How can a small helical protein cover a greasy surface that is ringed with charges? The site considered here, on 2-phospho-L-lactate guanylyltransferase from Desulfoluna, mixes leucines, valines and aromatic rings with arginines, lysine and aspartates, so a binder must bury nonpolar surface without stranding a charge. All structures and binding effects that follow are computed predictions, and none has been measured.

Target sequence: MPLIILFVKAPEPGKVKTRLAARLGNAMALDLYRHFVETSLARLAPLGPVRIAYTPDNRKEFMEDWLPGHPEMRPQRGDDLGQRMENALMEAFSDGHDKAVVIGGDIPDLPEDRIRGAFRELNTHDMVVVPVSDGGYCLVGARRGTLLAPVFDKMRWSCSSVTEETVRRAKAQGITLRLLDGWHDIDTADDLLAFVRRHKRRADVPALYRDAIRRLSDGDGDCPRGDGRGHGDAGEAPRP

Starting binder, a minibinder of 77 residues: MAAFRSAEAFLSNPRFREALDRYAERSGSSGSSSAEEDDDDDDLFDALLDVIEEMLNDEEDGPGALLFLIDLAFAPQ

Backbone model:
């Protein structure tokens, strides 16, 4: 039975979304991070069992207070991200899961078909990775029996070569690894803008703003103008 | 999420108006085809996002634009 493991930091000031927090203040950055995690949980739930792996490990009560009724939470264990991912995957296998994936909490729109595809690839590959453009990955999965320590040990996790190095180490160990099409995490304002562009053209969003944009395009300028036939103020959007 | 702002407050920002006016003059491509109403909605949304992008890097308007972008991203359907 496959398991989804969502890595979550307990939302504490200065510990989450620090680049966005520098622009928004800690309170709003915390609200945003909580929203990312809650959105992820809602989208992951229909795909299979979900385990929250939280950090720091002494925040059990905080996590239970924030997400009451979530069926399974475990502390992350390990000194660095590699040890924590290895231990989370190995814990899933020890609990009887034959496949597991680790997903970051700041990718609220990771496509469901990417996650389903990851589990399909683990039928015939030892590992699976969904890369992100900064050189890391937002999903890493493995099947039971995979020797993970040599792949993750002493990795420099803040480096743009993390995915490349993971692939290289897997190959050196005879571990079959499938690299799936990449995705995007949300860390900066530009990432958030890109997120909105991808979820884009909801019919109600353009309608909400049509009137305001049309009024601004109409500005007062001059009246004695060559006449344009079409008019640009059709269908004013209601206000929110 | 009470922390997110309404779009109406942002749309009343005079600097949003200035940015949109510059965008409309530069673009000129708003020569909209009345034959394609779906294109008009997409064009307006793209224009909104382009204005937000321009404002994100402005020291005075950037924080407001970012808060509005969050509201837009996570507003209920």
């Amino acid at each position: 039975m496959p398991l989804i493991i969502l890595f979550v930091k307990a939302p504490e000031p200065g510990k989450v979304k620090t680049r966005l927090a520098a622009r928004l203040g800690n309170a709003m950055a915390l609200d945003l991070y909580r929203h990312f995690v809650e959105t992820s949980l809602a989208r992951l739930a229909p795909l299979g069992p979900v385990r929250i792996a939280y950090t720091p490990d002494n925040r059990k009560e905080f996590m239970e207070d924030w997400l009451p009724g979530h069926p399974e939470m475990r502390p992350q264990r390990g000194d660095d991200l590699g040890q924590r991912m290895e231990n989370a995957l190995m814990e899933a296998f020890s609990d009887g899961h034959d496949k597991a994936v680790v997903i970051g909490g700041d990718i609220p729109d990771l496509p469901e078909d990417r996650i389903r595809g990851a589990f399909r690839e683990l039928n015939t590959h030892d590992m699976v990775v969904v890369p992100v453009s900064d050189g890391g990955y937002c999903l890493v999965g493995a099947r039971r029996g995979t020797l993970l320590a040599p792949v993750f040990d002493k990795m420099r996790w803040s480096c743009s070569s993390v995915t490349e190095e993971t692939v290289r180490r897997a190959k050196a160990q005879g571990i079959t690894l499938r690299l799936l099409d990449g995705w995007h995490d949300i860390d900066t304002a530009d990432d958030l803008l890109a997120f909105v562009r991808r979820h884009k053209r909801r019919a109600d969003v353009p309608a909400l703003y049509r009137d305001a944009i049309r009024r601004l395009s109409d500005g007062d300028g001059d009246c004695p103008r060559g006449d344009g036939r079409g008019h640009g103020d059709a269908g004013e959007a209601p206000r929110p | 999420m009470a922390a997110f702002r309404s779009a109406e407050a942002f749309l009343s920002n005079p600097r949003f108006r200035e940015a949109l006016d510059r965008y409309a003059e530069r673009s000129g491509s708003s020569g909209s085809s009345s034959a394609e109403e779906d294109d008009d909605d997409d064009d307006l949304f793209d224009a909104l996002l382009d204005v937000i992008e321009e404002m994100l890097n402005d020291e005075e308007d950037g924080p407001g634009a970012l808060l509005f972008l969050i509201d837009l991203a996570f507003a209920p359907q």

The binder meets the target mainly through its third and fourth helices. Every change is made in the binder, and each variant is compared with the working design, the best so far, which is initially the starting sequence.

We begin with A to I at position 7 and L to E at position 49, a pair computed to be unfavorable. Binder I7 packs more fully against target Y209. In the third helix, L49 lies against target L193, V196 and R197, whereas E49 keeps only a salt bridge to R197, and binder D50 loses its own bridge to that arginine. The new ion pair probably cannot repay the lost packing.

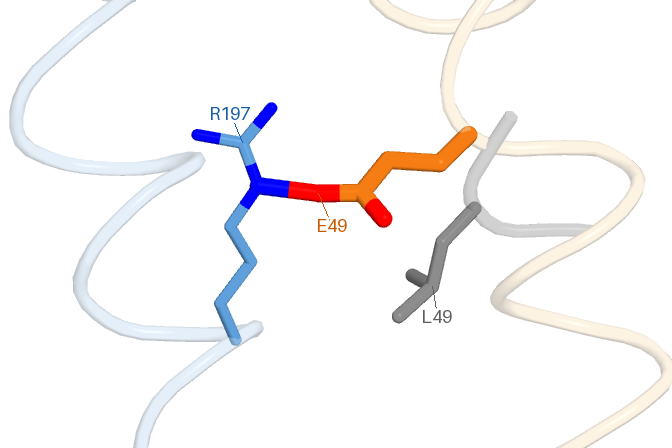
L to E at position 49 near target R197, with the old binder laid onto the new pose; close-ups show old side chains in gray, new ones in orange and target residues in blue. The close-ups each come from a single predicted structure, whose polar contacts are dashed; the description keeps to bonds found in a majority of the models.

Changing R to G at position 17 and L to V at position 48 leaves predicted binding about level. Neither residue at 17 holds a steady contact. Binder V48 keeps the leucine's partner, target I213, and adds Y209 as the pose shifts, suggesting room for a smaller nonpolar group. The working design stands.

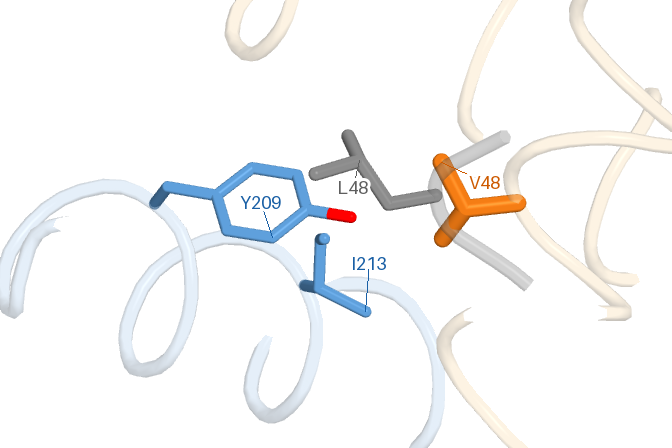
L to V at position 48, with target Y209 and I213.

D to W at position 42, with L to D at position 49, gives a large predicted loss. Binder D42 originally rests against target R201, but the variant cannot be placed reliably. A short carboxylate facing target L193 and V196 would be costly to bury, though the tryptophan may share the blame.

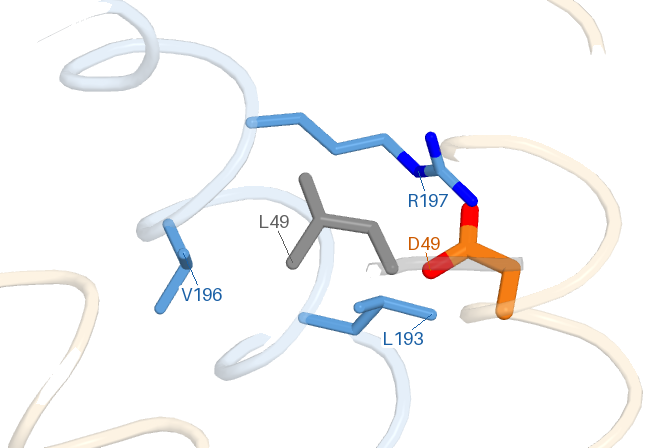
L to D at position 49, laid onto the earlier pose, with target L193, V196 and R197.

Next come D to A at position 41 and F to M at position 74, together a predicted loss. Alanine cannot make the salt bridge from binder D41 to target R210, and methionine replaces a ring that packs against target L32, H35, F36 and F195. With no dependable model of the complex, the two effects cannot be separated.

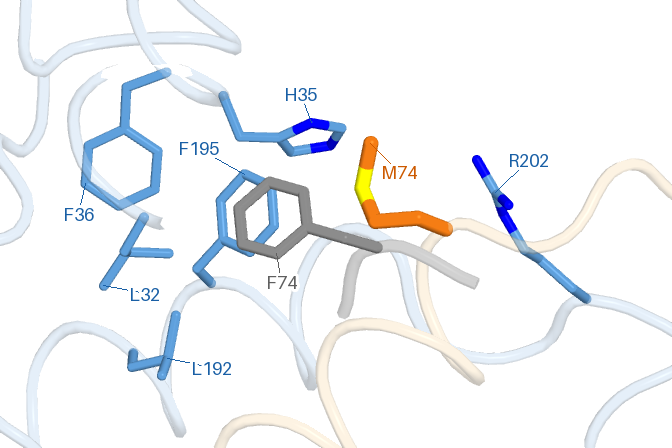
F to M at position 74, laid onto the earlier pose, with target L32, H35, F36, L192, F195 and R202.

A to S at position 75 is computed to be neutral. Where the alanine has no steady partner, serine makes a backbone hydrogen bond with target K200, perhaps only replacing one to water. We keep the starting sequence.

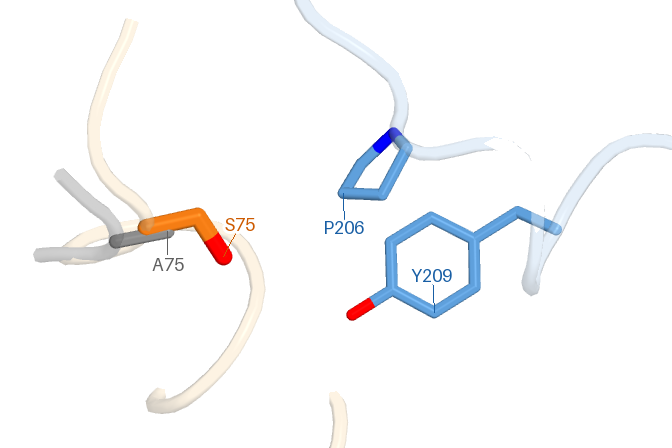
A to S at position 75, with target P206 and Y209.

R to H at position 17, with L to I at position 56, is computed to be favorable. Binder H17 only grazes target R215. At the end of the third helix, I56 retains the leucine's backbone hydrogen bond to target R23 and its packing on A189, while binder V-shaped branching aside, the main difference is a shifted pose that brings binder I70 against target M28. The contacts single out neither change, and both enter the working design.

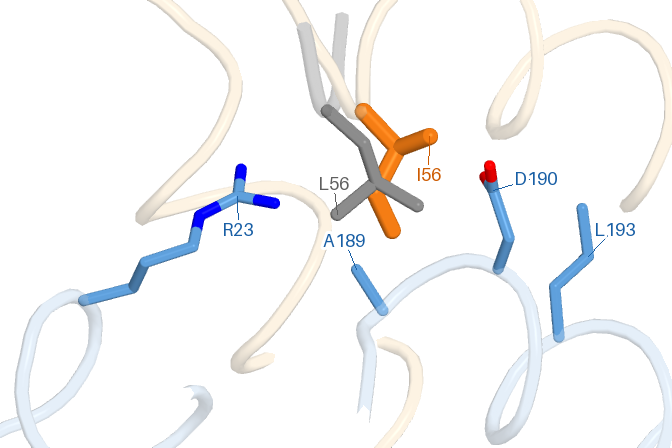
L to I at position 56, with target R23, A189, D190 and L193.

A large predicted loss follows A to N at position 47 and F to N at position 68. Before the changes, binder A47 brushes target L216 and F68 packs against target Y209; afterward, no convincing pose emerges. Polar amides plausibly suit these nonpolar neighbors poorly.

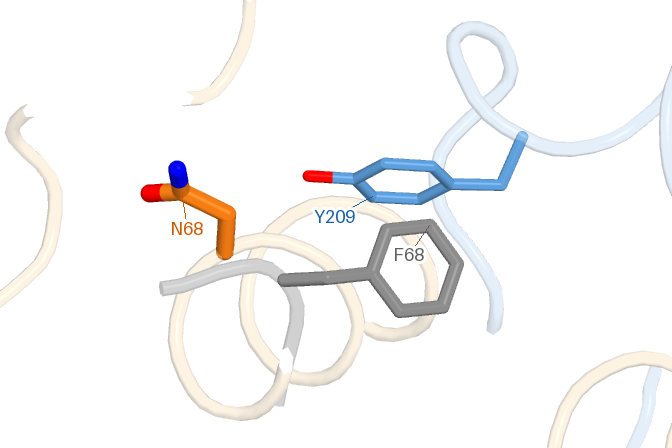
F to N at position 68, laid onto the earlier pose, with target Y209.

E to A at position 8, made alone, is computed to be unfavorable. In the first helix, E8 packs against target L208, while alanine reaches nothing steadily. Glutamate may contribute here through packing, or by helping to position its helix.

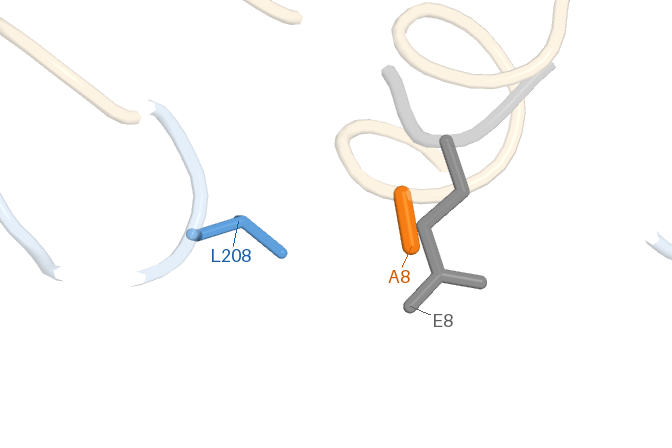
E to A at position 8, with target L208.

Combining R to L at position 22 with L to F at position 44 brings a large predicted loss. Position 22 stays clear of the target. Binder L44 contacts target I213, L216 and S217, whereas F44 contacts Y209 and I213. The pose moves, separating binder L66 from target R23 and binder I70 from target L24 and M28. The bulkier ring may lever the fourth helix out of place.

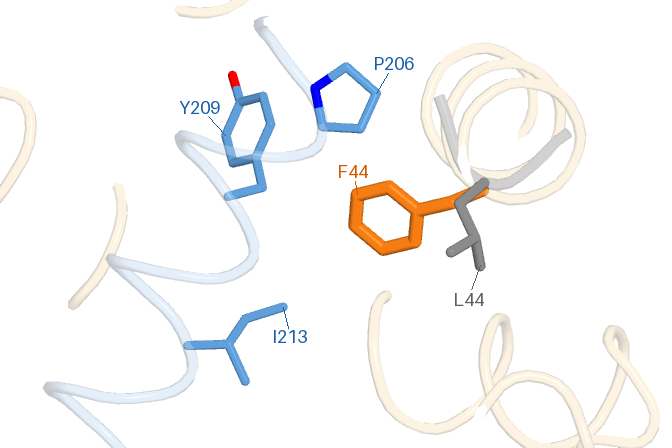
L to F at position 44, with the old binder laid onto the new pose and target P206, Y209 and I213.

L to M at position 49 and P to L at position 76 yield a predicted gain, and both are carried forward. Binder M49 preserves the packing on target L193, V196 and R197 that glutamate gave up. In the binder's tail, P76 only skims target K200 and D204, but L76 settles against F195, V196, H199, R202 and V205, with a backbone hydrogen bond to R202. This added burial is a plausible cause, though neither change is tested alone.

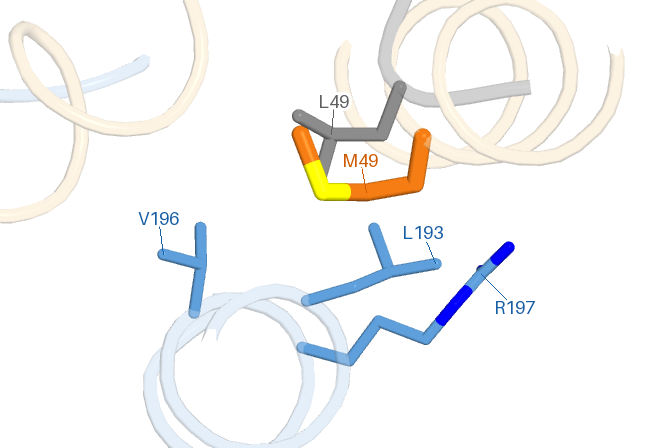
L to M at position 49, with target L193, V196 and R197.

On this new background, A to S at position 75 makes little predicted difference. Alanine lightly touches target D204, V205 and L208, and serine hydrogen-bonds to the D204 backbone. Binder L76 meanwhile leaves target V196, possibly offsetting any benefit. Alanine stays.

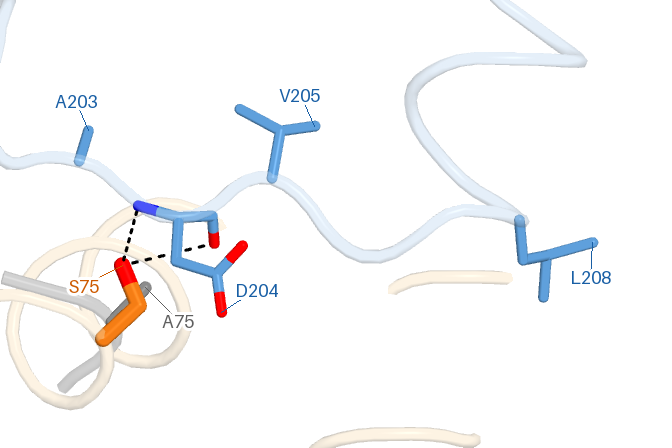
A to S at position 75, with target A203, D204, V205 and L208.

F to W at position 68, with F to Y at position 74, is computed to be strongly unfavorable. Binder W68 packs more fully on target Y209. Y74 keeps the phenylalanine's packing on target L32 and H35 and forms hydrogen bonds to D31 and the L32 backbone. Elsewhere, binder F45 loses target R197, and binder N57 loses its hydrogen bond to target R23. The larger rings may prevent the rest of the interface from seating well.

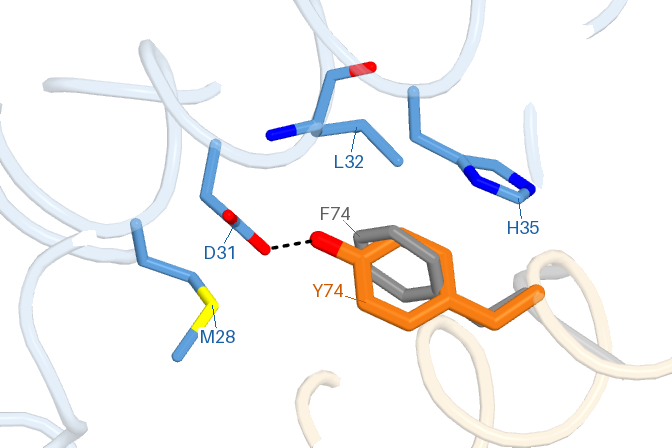
F to Y at position 74, with target M28, D31, L32 and H35.

With I to V at position 70 and F to M at position 74, we obtain a predicted gain and a new working design. Binder V70 keeps target L24 and M28 but releases L32 and L192, and binder A73 now meets L192. M74 retains target D31, L32 and H35, adding a backbone hydrogen bond to H35. Slimmer side chains may let the fourth helix settle better. Methionine at 74 also appeared in an unfavorable pair, so its value may depend on context.

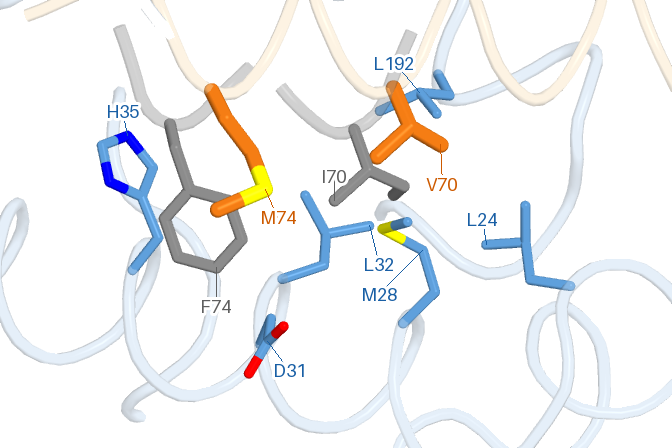
F to M at position 74 and I to V at position 70, with target L24, M28, D31, L32, H35 and L192.

E to K at position 8 and I to E at position 56 produce a predicted loss. Neither residue at 8 has a steady contact in this comparison. Binder E56 keeps the isoleucine's contacts and adds a salt bridge to target R23, but also approaches target D190. Repulsion between these carboxylates may outweigh the attraction.

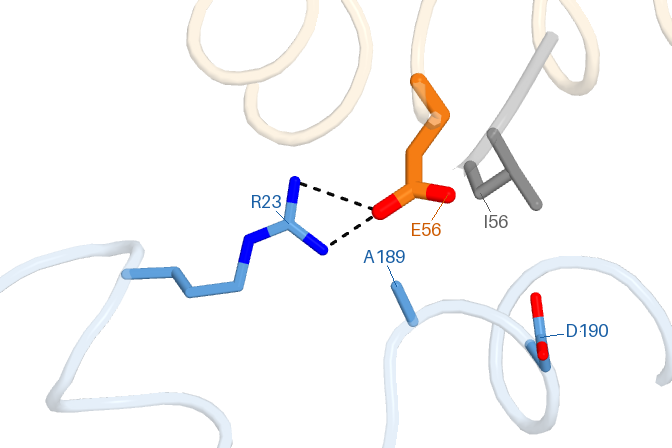
I to E at position 56, with target R23, A189 and D190.

Predicted binding hardly moves with F to L at position 16 and F to W at position 45. Binder L16 reaches target L216, where phenylalanine had no steady partner. W45 loses target R197 but keeps V196, K200, V205 and Y209, so either ring seems to fit. Neither change is kept.

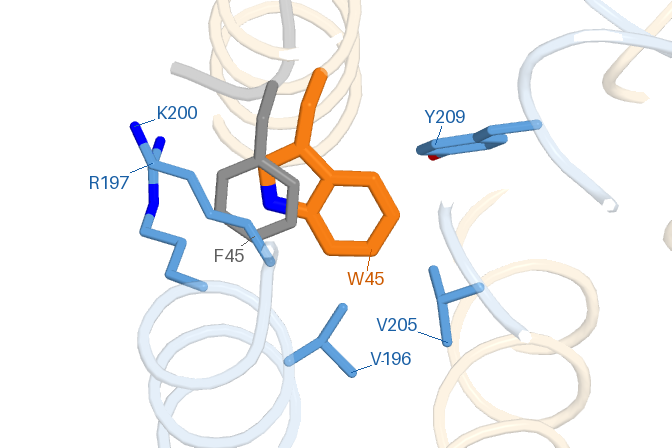
F to W at position 45, with target V196, R197, K200, V205 and Y209.

F to E at position 16, with H to L at position 17, causes a large predicted loss. In the working design, H17 touches target L216 and F16 makes no steady contact. The variant's placement is too uncertain to interpret, though a charge at 16 might disturb the binder's own fold.

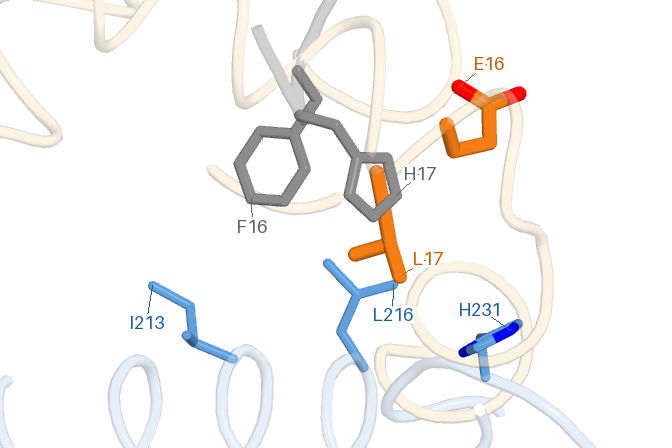
H to L at position 17 and F to E at position 16, laid onto the earlier pose, with target I213, L216 and H231.

A to V at position 24 is computed to be favorable and joins the working design. This second-helix position has no lasting target contact before or after, so the contacts do not explain the gain.

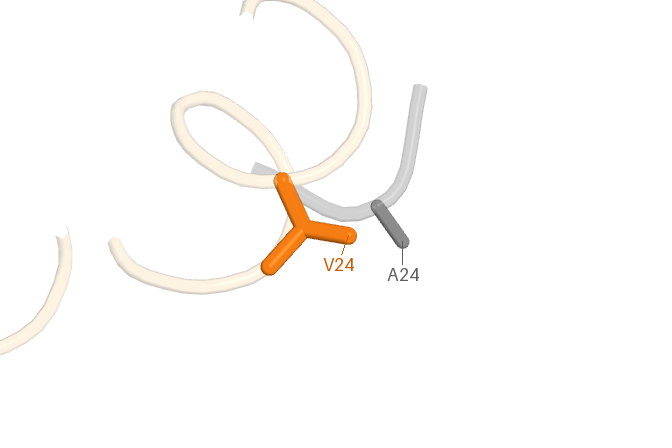
A to V at position 24, with the old binder laid onto the new pose and no target residue close enough to draw.

E to L at position 8, with L to V at position 67, is a predicted loss. Binder E8 here packs against target L216, a contact that leucine lacks. Binder L67 spans target L24 and M28, while the shorter valine reaches only M28. Either loss of packing could matter.

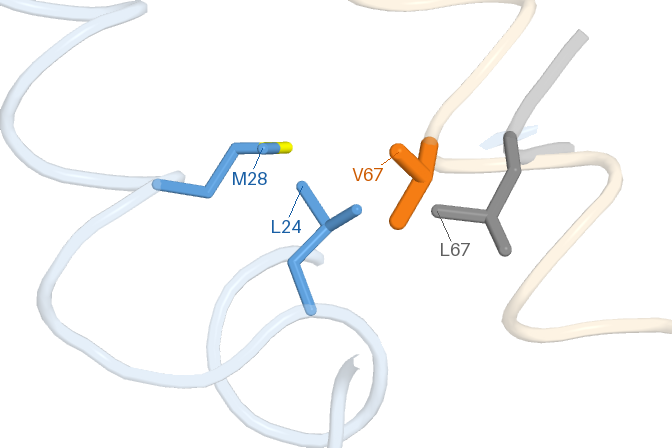
L to V at position 67, with target L24 and M28.

The best design overall therefore carries H17, V24, M49, I56, V70, M74 and L76. It shows a large predicted gain over the start, with a confidently modelled interface.

Final sequence: MAAFRSAEAFLSNPRFHEALDRYVERSGSSGSSSAEEDDDDDDLFDALMDVIEEMINDEEDGPGALLFLVDLAMALQ

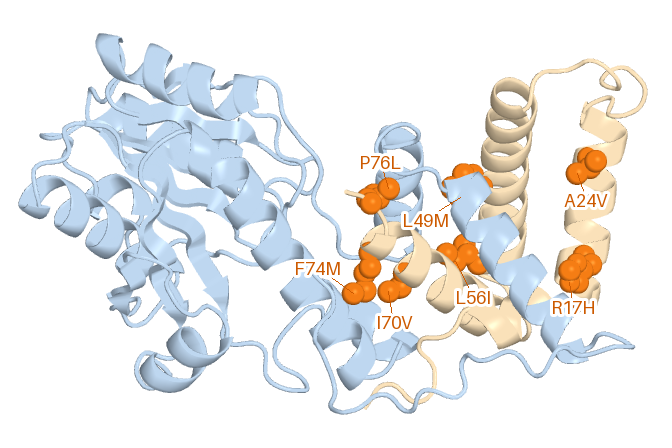
The final complex, with the target in pale blue, the binder in pale orange and side chains that differ from the start as orange spheres.

What does this target want? The predictions favor a nonpolar center: an aromatic ring at binder position 45 and methionine or leucine at 49, over target V196 and R197, with aliphatic groups at 44 and 48 beside target Y209. Along the fourth helix, they favor leucines at 66, 67, 69 and 72, and the pairing of V70 with M74 against the target surface from L24 to H35. Leucine at 76 extends this face to target F195 and H199. At the rim, the favored design pairs binder D41, D42 and D46 with target R210, R201 and K200, respectively, and binder D50 and E53 with target R197. It also keeps glutamate at 8.

The predictions argue against acids at 49 or 56, extra bulk at 44, larger rings at 68 and 74 together, and polar replacements at 16 or 68, although these lessons come from paired changes. Above all, they favor preserving nonpolar fit, since a new hydrogen bond or salt bridge is no guarantee of a predicted gain.